Substitutions in a minibinder against an Ilumatobacter Dabb family protein

The target was a Dabb family protein from Ilumatobacter, or possibly one domain of it.

Target sequence: MFRHVVMFAWADGIDEAHVAATTAAFDALPGKVEVIESYVYGPNVGTVDGNSDYVVVADFASADDFATYRDHADHIALVQEFIAGKVSSRNAIQYEI

Starting binder sequence: GMTIEELIELTRPFFEKKAEELKETKKEDPELYKQLVRKDFEIFFKDRPGIEEGFEKLLKILE

The two are predicted to dock like this:
């Protein structure tokens, strides 16, 4: 199993309505991208300074399936509408489980 | 999968809007302009072969 984890912080001016719309788009994405084996995500609810604002954990059968997800038109449309230009930081890791 | 050229065309409306938003920055501080465009480019295209060549193609499109 190939696991992709991304954490990001919202840029200044991003409000709760944007976060809710982003979550709704993540809710819909597994139904559009068949290679997603598991997809869990959500906003930070912690109070510790330095936490990121949002996390996505996505599991795939292989690195090739991750590449299919990465290049998928529905994933790119989501990133274009909700993530690009909207985050101040992004950190990601991929590892095998 | 999709080529870097196909990904650039798919995301072109986003980057054209970004370039318009940054048109004064492009005049006044071209290096900062490139850094800001690069930040968003990497969100779409990180971990792909040919990313440097792709970014140069994007910059030419946005000239």

All structures and outcomes here were computed by prediction, and none was confirmed experimentally.

The first variant, L7M+K18E+I43S+F44P, was predicted to impair binding. Neither it nor the starting binder docked convincingly, so no contacts explained the difference. Proline at position 44 may have disturbed the binder's second helix, although that substitution was not tested alone.

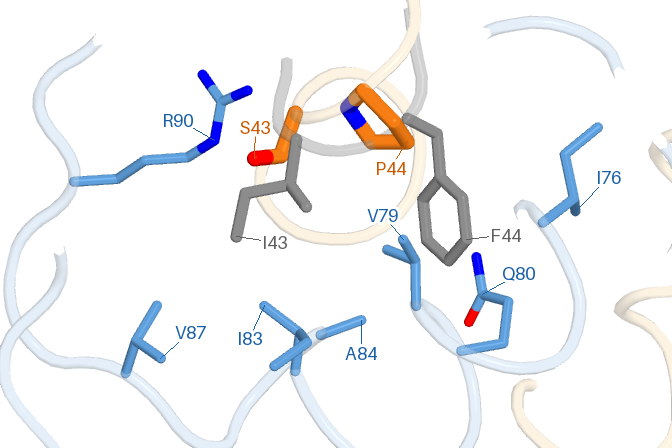
F44P and I43S near target Val79, Gln80, Ile83 and Ala84, with old side chains gray, new ones orange and target residues blue. These views use one predicted model apiece and draw its polar contacts as dashes; the text follows the consensus of the predictions, so the two can differ.

K39R was predicted to be harmless but no help. It exchanged one long, positive side chain for another in the second helix, and the binder's placement remained uncertain. The starting binder stayed as the parent sequence.

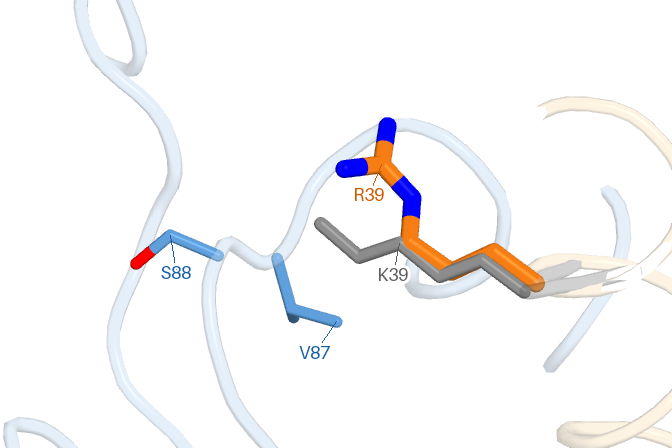
K39R beside target Val87 and Ser88.

L7M+F14Y+D40N+R48E was inferior by the score. It altered both helices and reversed a charge in the loop after the second, but with no reliable model of the complex, the loss could not be traced to any contact.

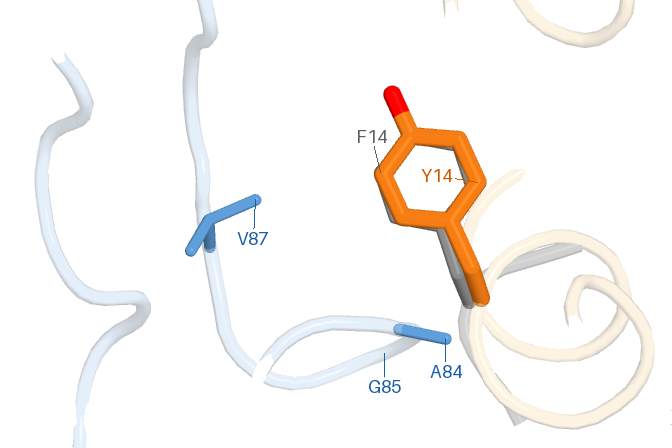
F14Y near target Ala84, Gly85 and Val87, with the old binder superposed on the new pose.

F14L+F44I+R48H was predicted to be harmful. Aliphatic side chains replaced a phenylalanine in each helix, and the loop gave up an arginine. The docking was again too uncertain to show why this mattered.

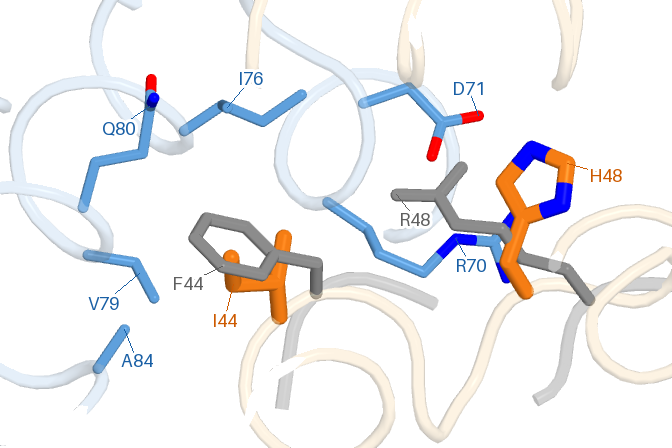
F44I and R48H with target Arg70, Asp71, Val79 and Gln80.

M2L+T11N+F14Y+F44L was predicted to improve binding and became the parent sequence. The binder now had a well-defined position. Near its N-terminus, Leu2 lay against target Asp71 and made a backbone hydrogen bond to it. In the first helix, Asn11 hydrogen-bonded to target Gln80, while Tyr14 rested on target Gln80 and Ala84 and hydrogen-bonded to the Ala84 backbone. From the second helix, Leu44 covered target Val79, Gln80 and Ala84, a largely nonpolar patch suited to leucine. No single substitution could take the credit, and Tyr14 had already appeared in a variant that failed to dock clearly.

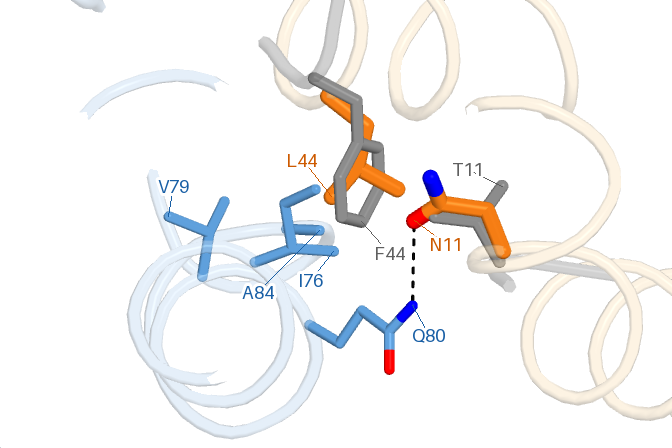
F44L and T11N with target Ile76, Val79, Gln80 and Ala84.

D40H+D47E+R48A was predicted to impair binding severely, and the defined pose disappeared. In the parent sequence, Asp40 touched target Ala84 and hydrogen-bonded to the backbone of target Gly85. Binder Asp47 made a backbone hydrogen bond to target Arg70, and binder Arg48 formed a salt bridge with target Asp71 despite lying against the like-charged Arg70. Alanine could not keep that bridge, but any of the substitutions might have contributed.

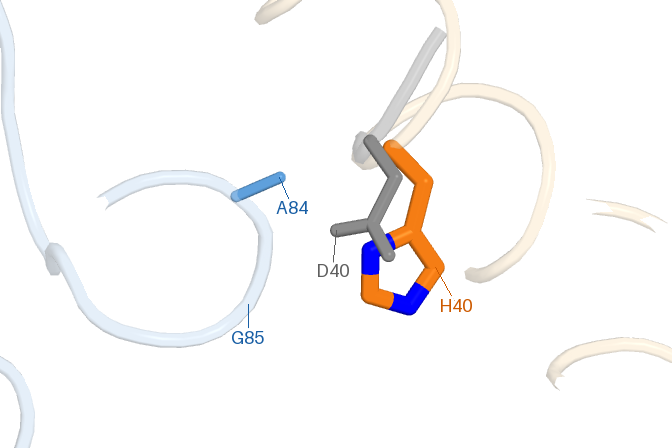
D40H beside target Ala84 and Gly85, with the variant superposed on the earlier pose.

I43V left predicted binding about the same and was not kept. Ile43, in the second helix, had packed against target Ala84 and Arg90, whereas the shorter valine met Ile83 and Ala84. Binder Lys39 also gained a hydrogen bond to the backbone of target Val87. Either branched, nonpolar side chain apparently served here.

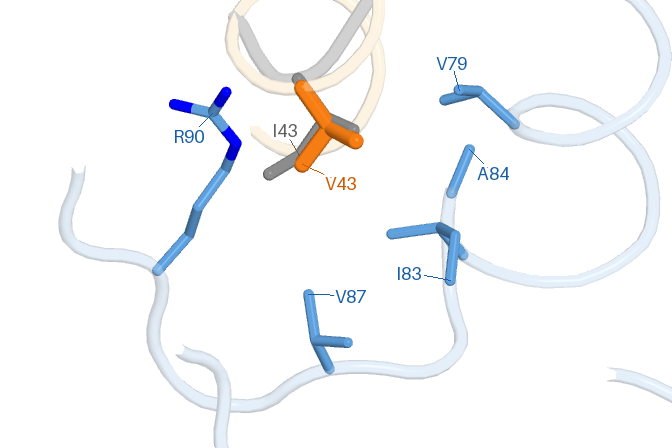
I43V among target Ile83, Ala84, Val87 and Arg90.

By the score, L2Y+D40N+I43D+D47L was far inferior. With no dependable pose left, the model no longer supported the binder's contacts from Leu2 to target Asp71, Asp40 to Gly85, Ile43 to Ala84 and Asp47 to Arg70. Putting a carboxylate where isoleucine had packed was a plausible cost, though it could not be separated from the rest.

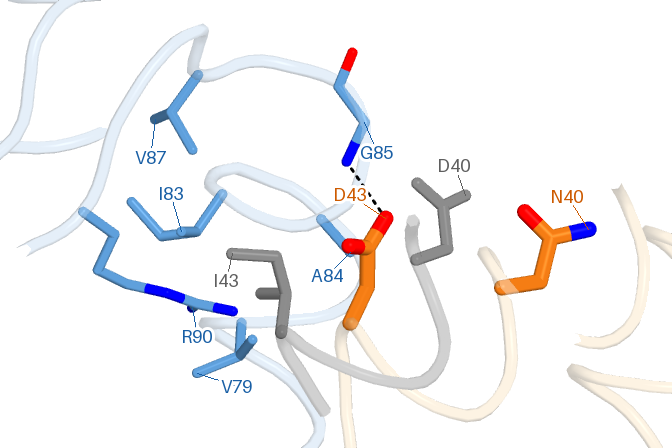
I43D and D40N near target Ile83, Ala84, Gly85 and Arg90.

K46Q was predicted to improve binding greatly, and it was carried forward. Lys46, in the loop after the second helix, had pressed its positive charge close to target Arg90. The neutral glutamine lay against target Arg70 instead, and in this new parent sequence binder Asp47 formed a salt bridge with Arg90. Relief of charge repulsion was the likely reason for the gain.

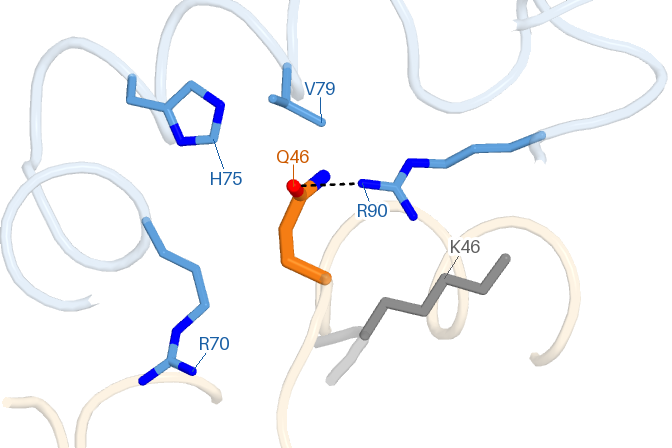
K46Q with target Arg70, His75, Val79 and Arg90.

Y14L was predicted to be very harmful. Leucine still touched target Ala84 and reached Gly85, but it lost the tyrosine's packing on Gln80 and hydrogen bond to the Ala84 backbone. Binder Leu2 also left target Asp71, and binder Leu10 lost its backbone hydrogen bond to Gln80. New contacts from binder Leu7, Leu10 and Lys39 did not compensate. The tyrosine's ring and hydroxyl probably helped hold the first helix in register.

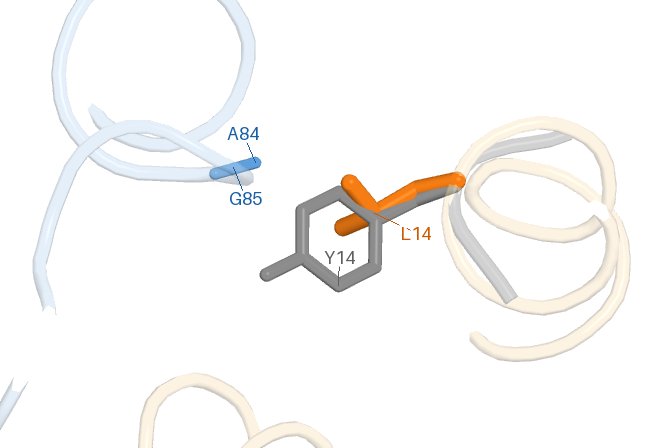
Y14L beside target Ala84 and Gly85, with the old binder superposed on the new pose.

L10A+L44E+R48M scored as far inferior to the parent sequence, and the binder no longer docked reliably. Glutamate brought a charge to the patch at target Val79 and Ala84 that Leu44 had covered, and methionine could not replace Arg48's salt bridge to target Asp71. Either could have been costly. Leu10 had bonded to target Gln80 through its backbone, which alanine could in principle also do.

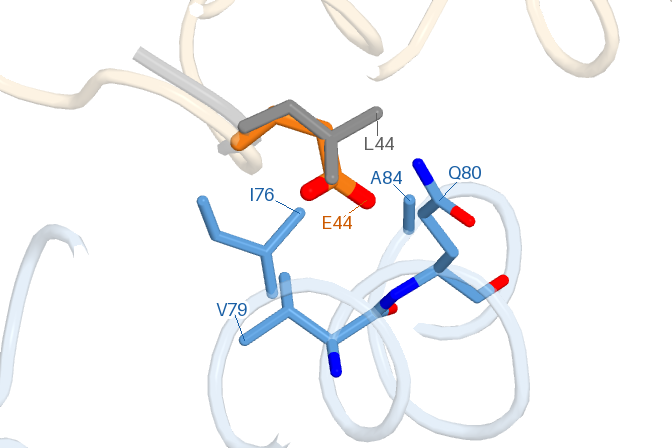
L44E near target Ile76, Val79, Gln80 and Ala84, with the variant superposed on the earlier pose.

D40Q alone was predicted to impair binding sharply. Asp40 had hydrogen-bonded to the backbone of target Gly85, and with glutamine the whole pose became uncertain. A short carboxylate seemed to fit this target loop in a way that a longer, neutral amide did not. The earlier losses in variants carrying His40 or Asn40 were consistent with that reading.

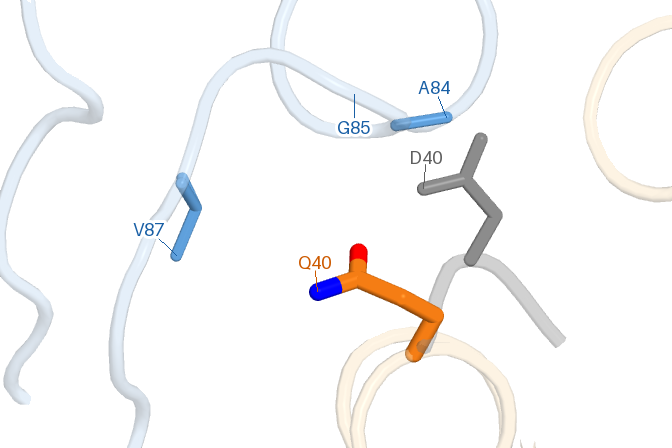
D40Q beside target Ala84, Gly85 and Val87.

L2R+K39W+Q46Y was inferior by the score. Arg2 kept the contacts with target Asp71 and added a hydrogen bond to its backbone. Trp39 retained the bond to the target Val87 backbone and touched Ser89, while Tyr46 lay against both Arg70 and Arg90 of the target. However, binder Ile43 lost contact with target Ile83, and Asp47 lost its salt bridge to Arg90. The bulkier side chains may have gained contacts at the expense of more useful ones.

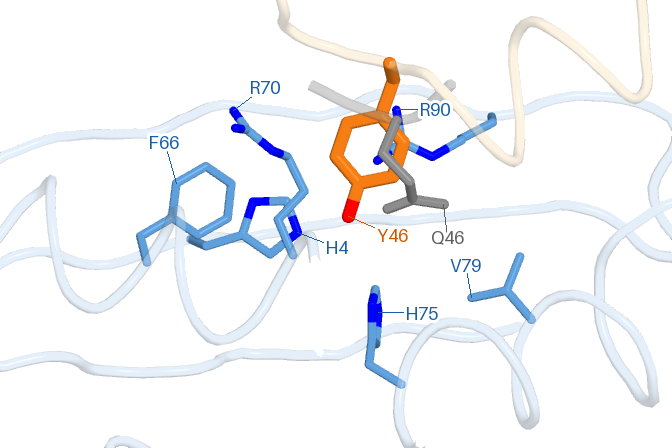
Q46Y with target Phe66, Arg70, His75 and Arg90.

A large drop in binding was predicted for L2Y+I43T+D47K. Tyr2 still touched target Asp71 but lacked the backbone hydrogen bond. Ile43 had spanned target Ile83, Ala84, Val87 and Arg90, of which the smaller, more polar threonine reached only Ala84. Asp47 had packed on target Phe66, bonded through its backbone to Arg70 and paired with Arg90, whereas lysine merely grazed Arg70. Binder Leu10's bond to target Gln80 also went. Reduced packing and a reversed charge beside the arginines probably both contributed.

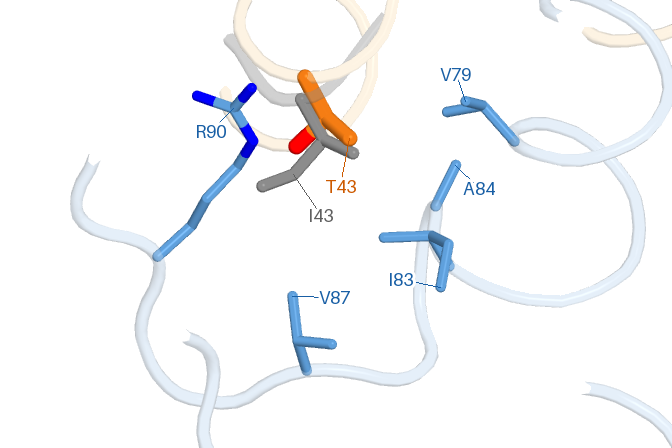
I43T among target Ile83, Ala84, Val87 and Arg90.

L2V+N11Y+L44W+D47E was predicted to be strongly harmful and left no credible pose. Large aromatics replaced both Asn11, which had bonded to target Gln80, and Leu44, which had packed against the same residue, so crowding was possible. Glu47 kept the charge that had paired with target Arg90 but lengthened its reach. The individual effects were unresolved.

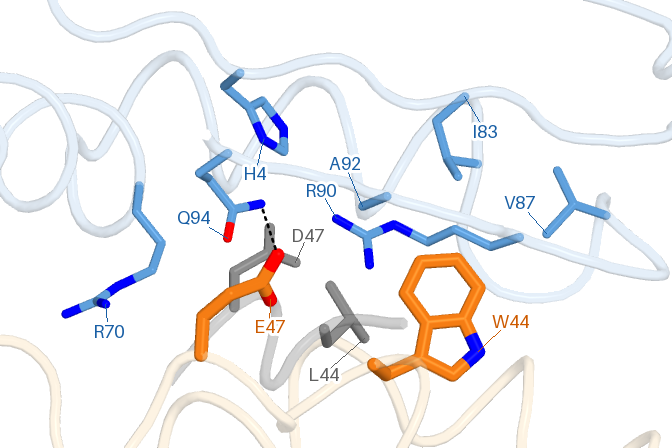
D47E and L44W with target Arg70, Ile83, Val87 and Arg90.

L7V+L10K+E63D was predicted to be helpful and was kept. In the first helix, Leu7 had only brushed target Ile76, and Val7 made no consistent contact. Lys10 preserved the backbone hydrogen bond to target Gln80 and added packing on Ile76, presumably through its aliphatic stem. The binder's C-terminal residue had no stable target contact before or after, while its Gln46 shifted from target Arg70 to Arg90. The new packing may have helped, but no variant isolated it.

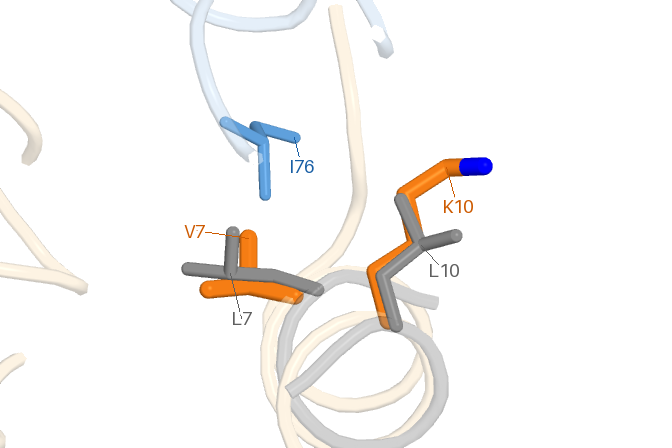
L10K and L7V beside target Ile76.

That variant was the best overall, far superior to the starting binder by the score and with a confidently modelled interface. It carried M2L+L7V+L10K+T11N+F14Y+F44L+K46Q+E63D.

Final binder sequence: GLTIEEVIEKNRPYFEKKAEELKETKKEDPELYKQLVRKDFEILFQDRPGIEEGFEKLLKILD

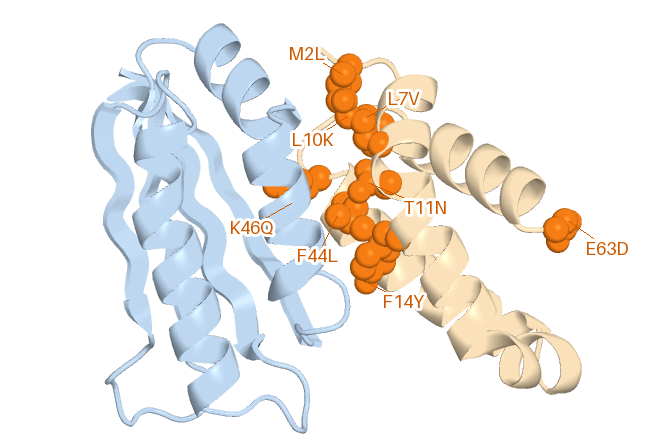
The final complex, with the target pale blue, the binder pale orange and side chains that differ from the start as orange spheres.

The predictions favored a binder that covered the target's helical surface from Ile76 to Ile83 and the loop beyond it with moderately sized nonpolar side chains: isoleucine or valine at binder position 43 and leucine at 44. Around these they favored hydrogen bonds, from binder Tyr14 to the target Ala84 backbone, Asp40 to the Gly85 backbone, Lys39 to the Val87 backbone, and Asn11 and the Lys10 backbone to Gln80. Near target Arg70, Asp71 and Arg90, the preferred binder arrangement was a neutral Gln46 hydrogen-bonded to Arg90, an acidic Asp47 paired with the same arginine, and a basic Arg48 paired with Asp71, which Leu2 also touched.

Single substitutions gave the firmest predicted preferences, which were to keep Tyr14 and Asp40 and to avoid lysine at 46 beside target Arg90. Combined substitutions argued more tentatively against polar or charged residues at binder positions 43 and 44, bulky aromatics at 11 and 44, and replacing Asp47 or Arg48.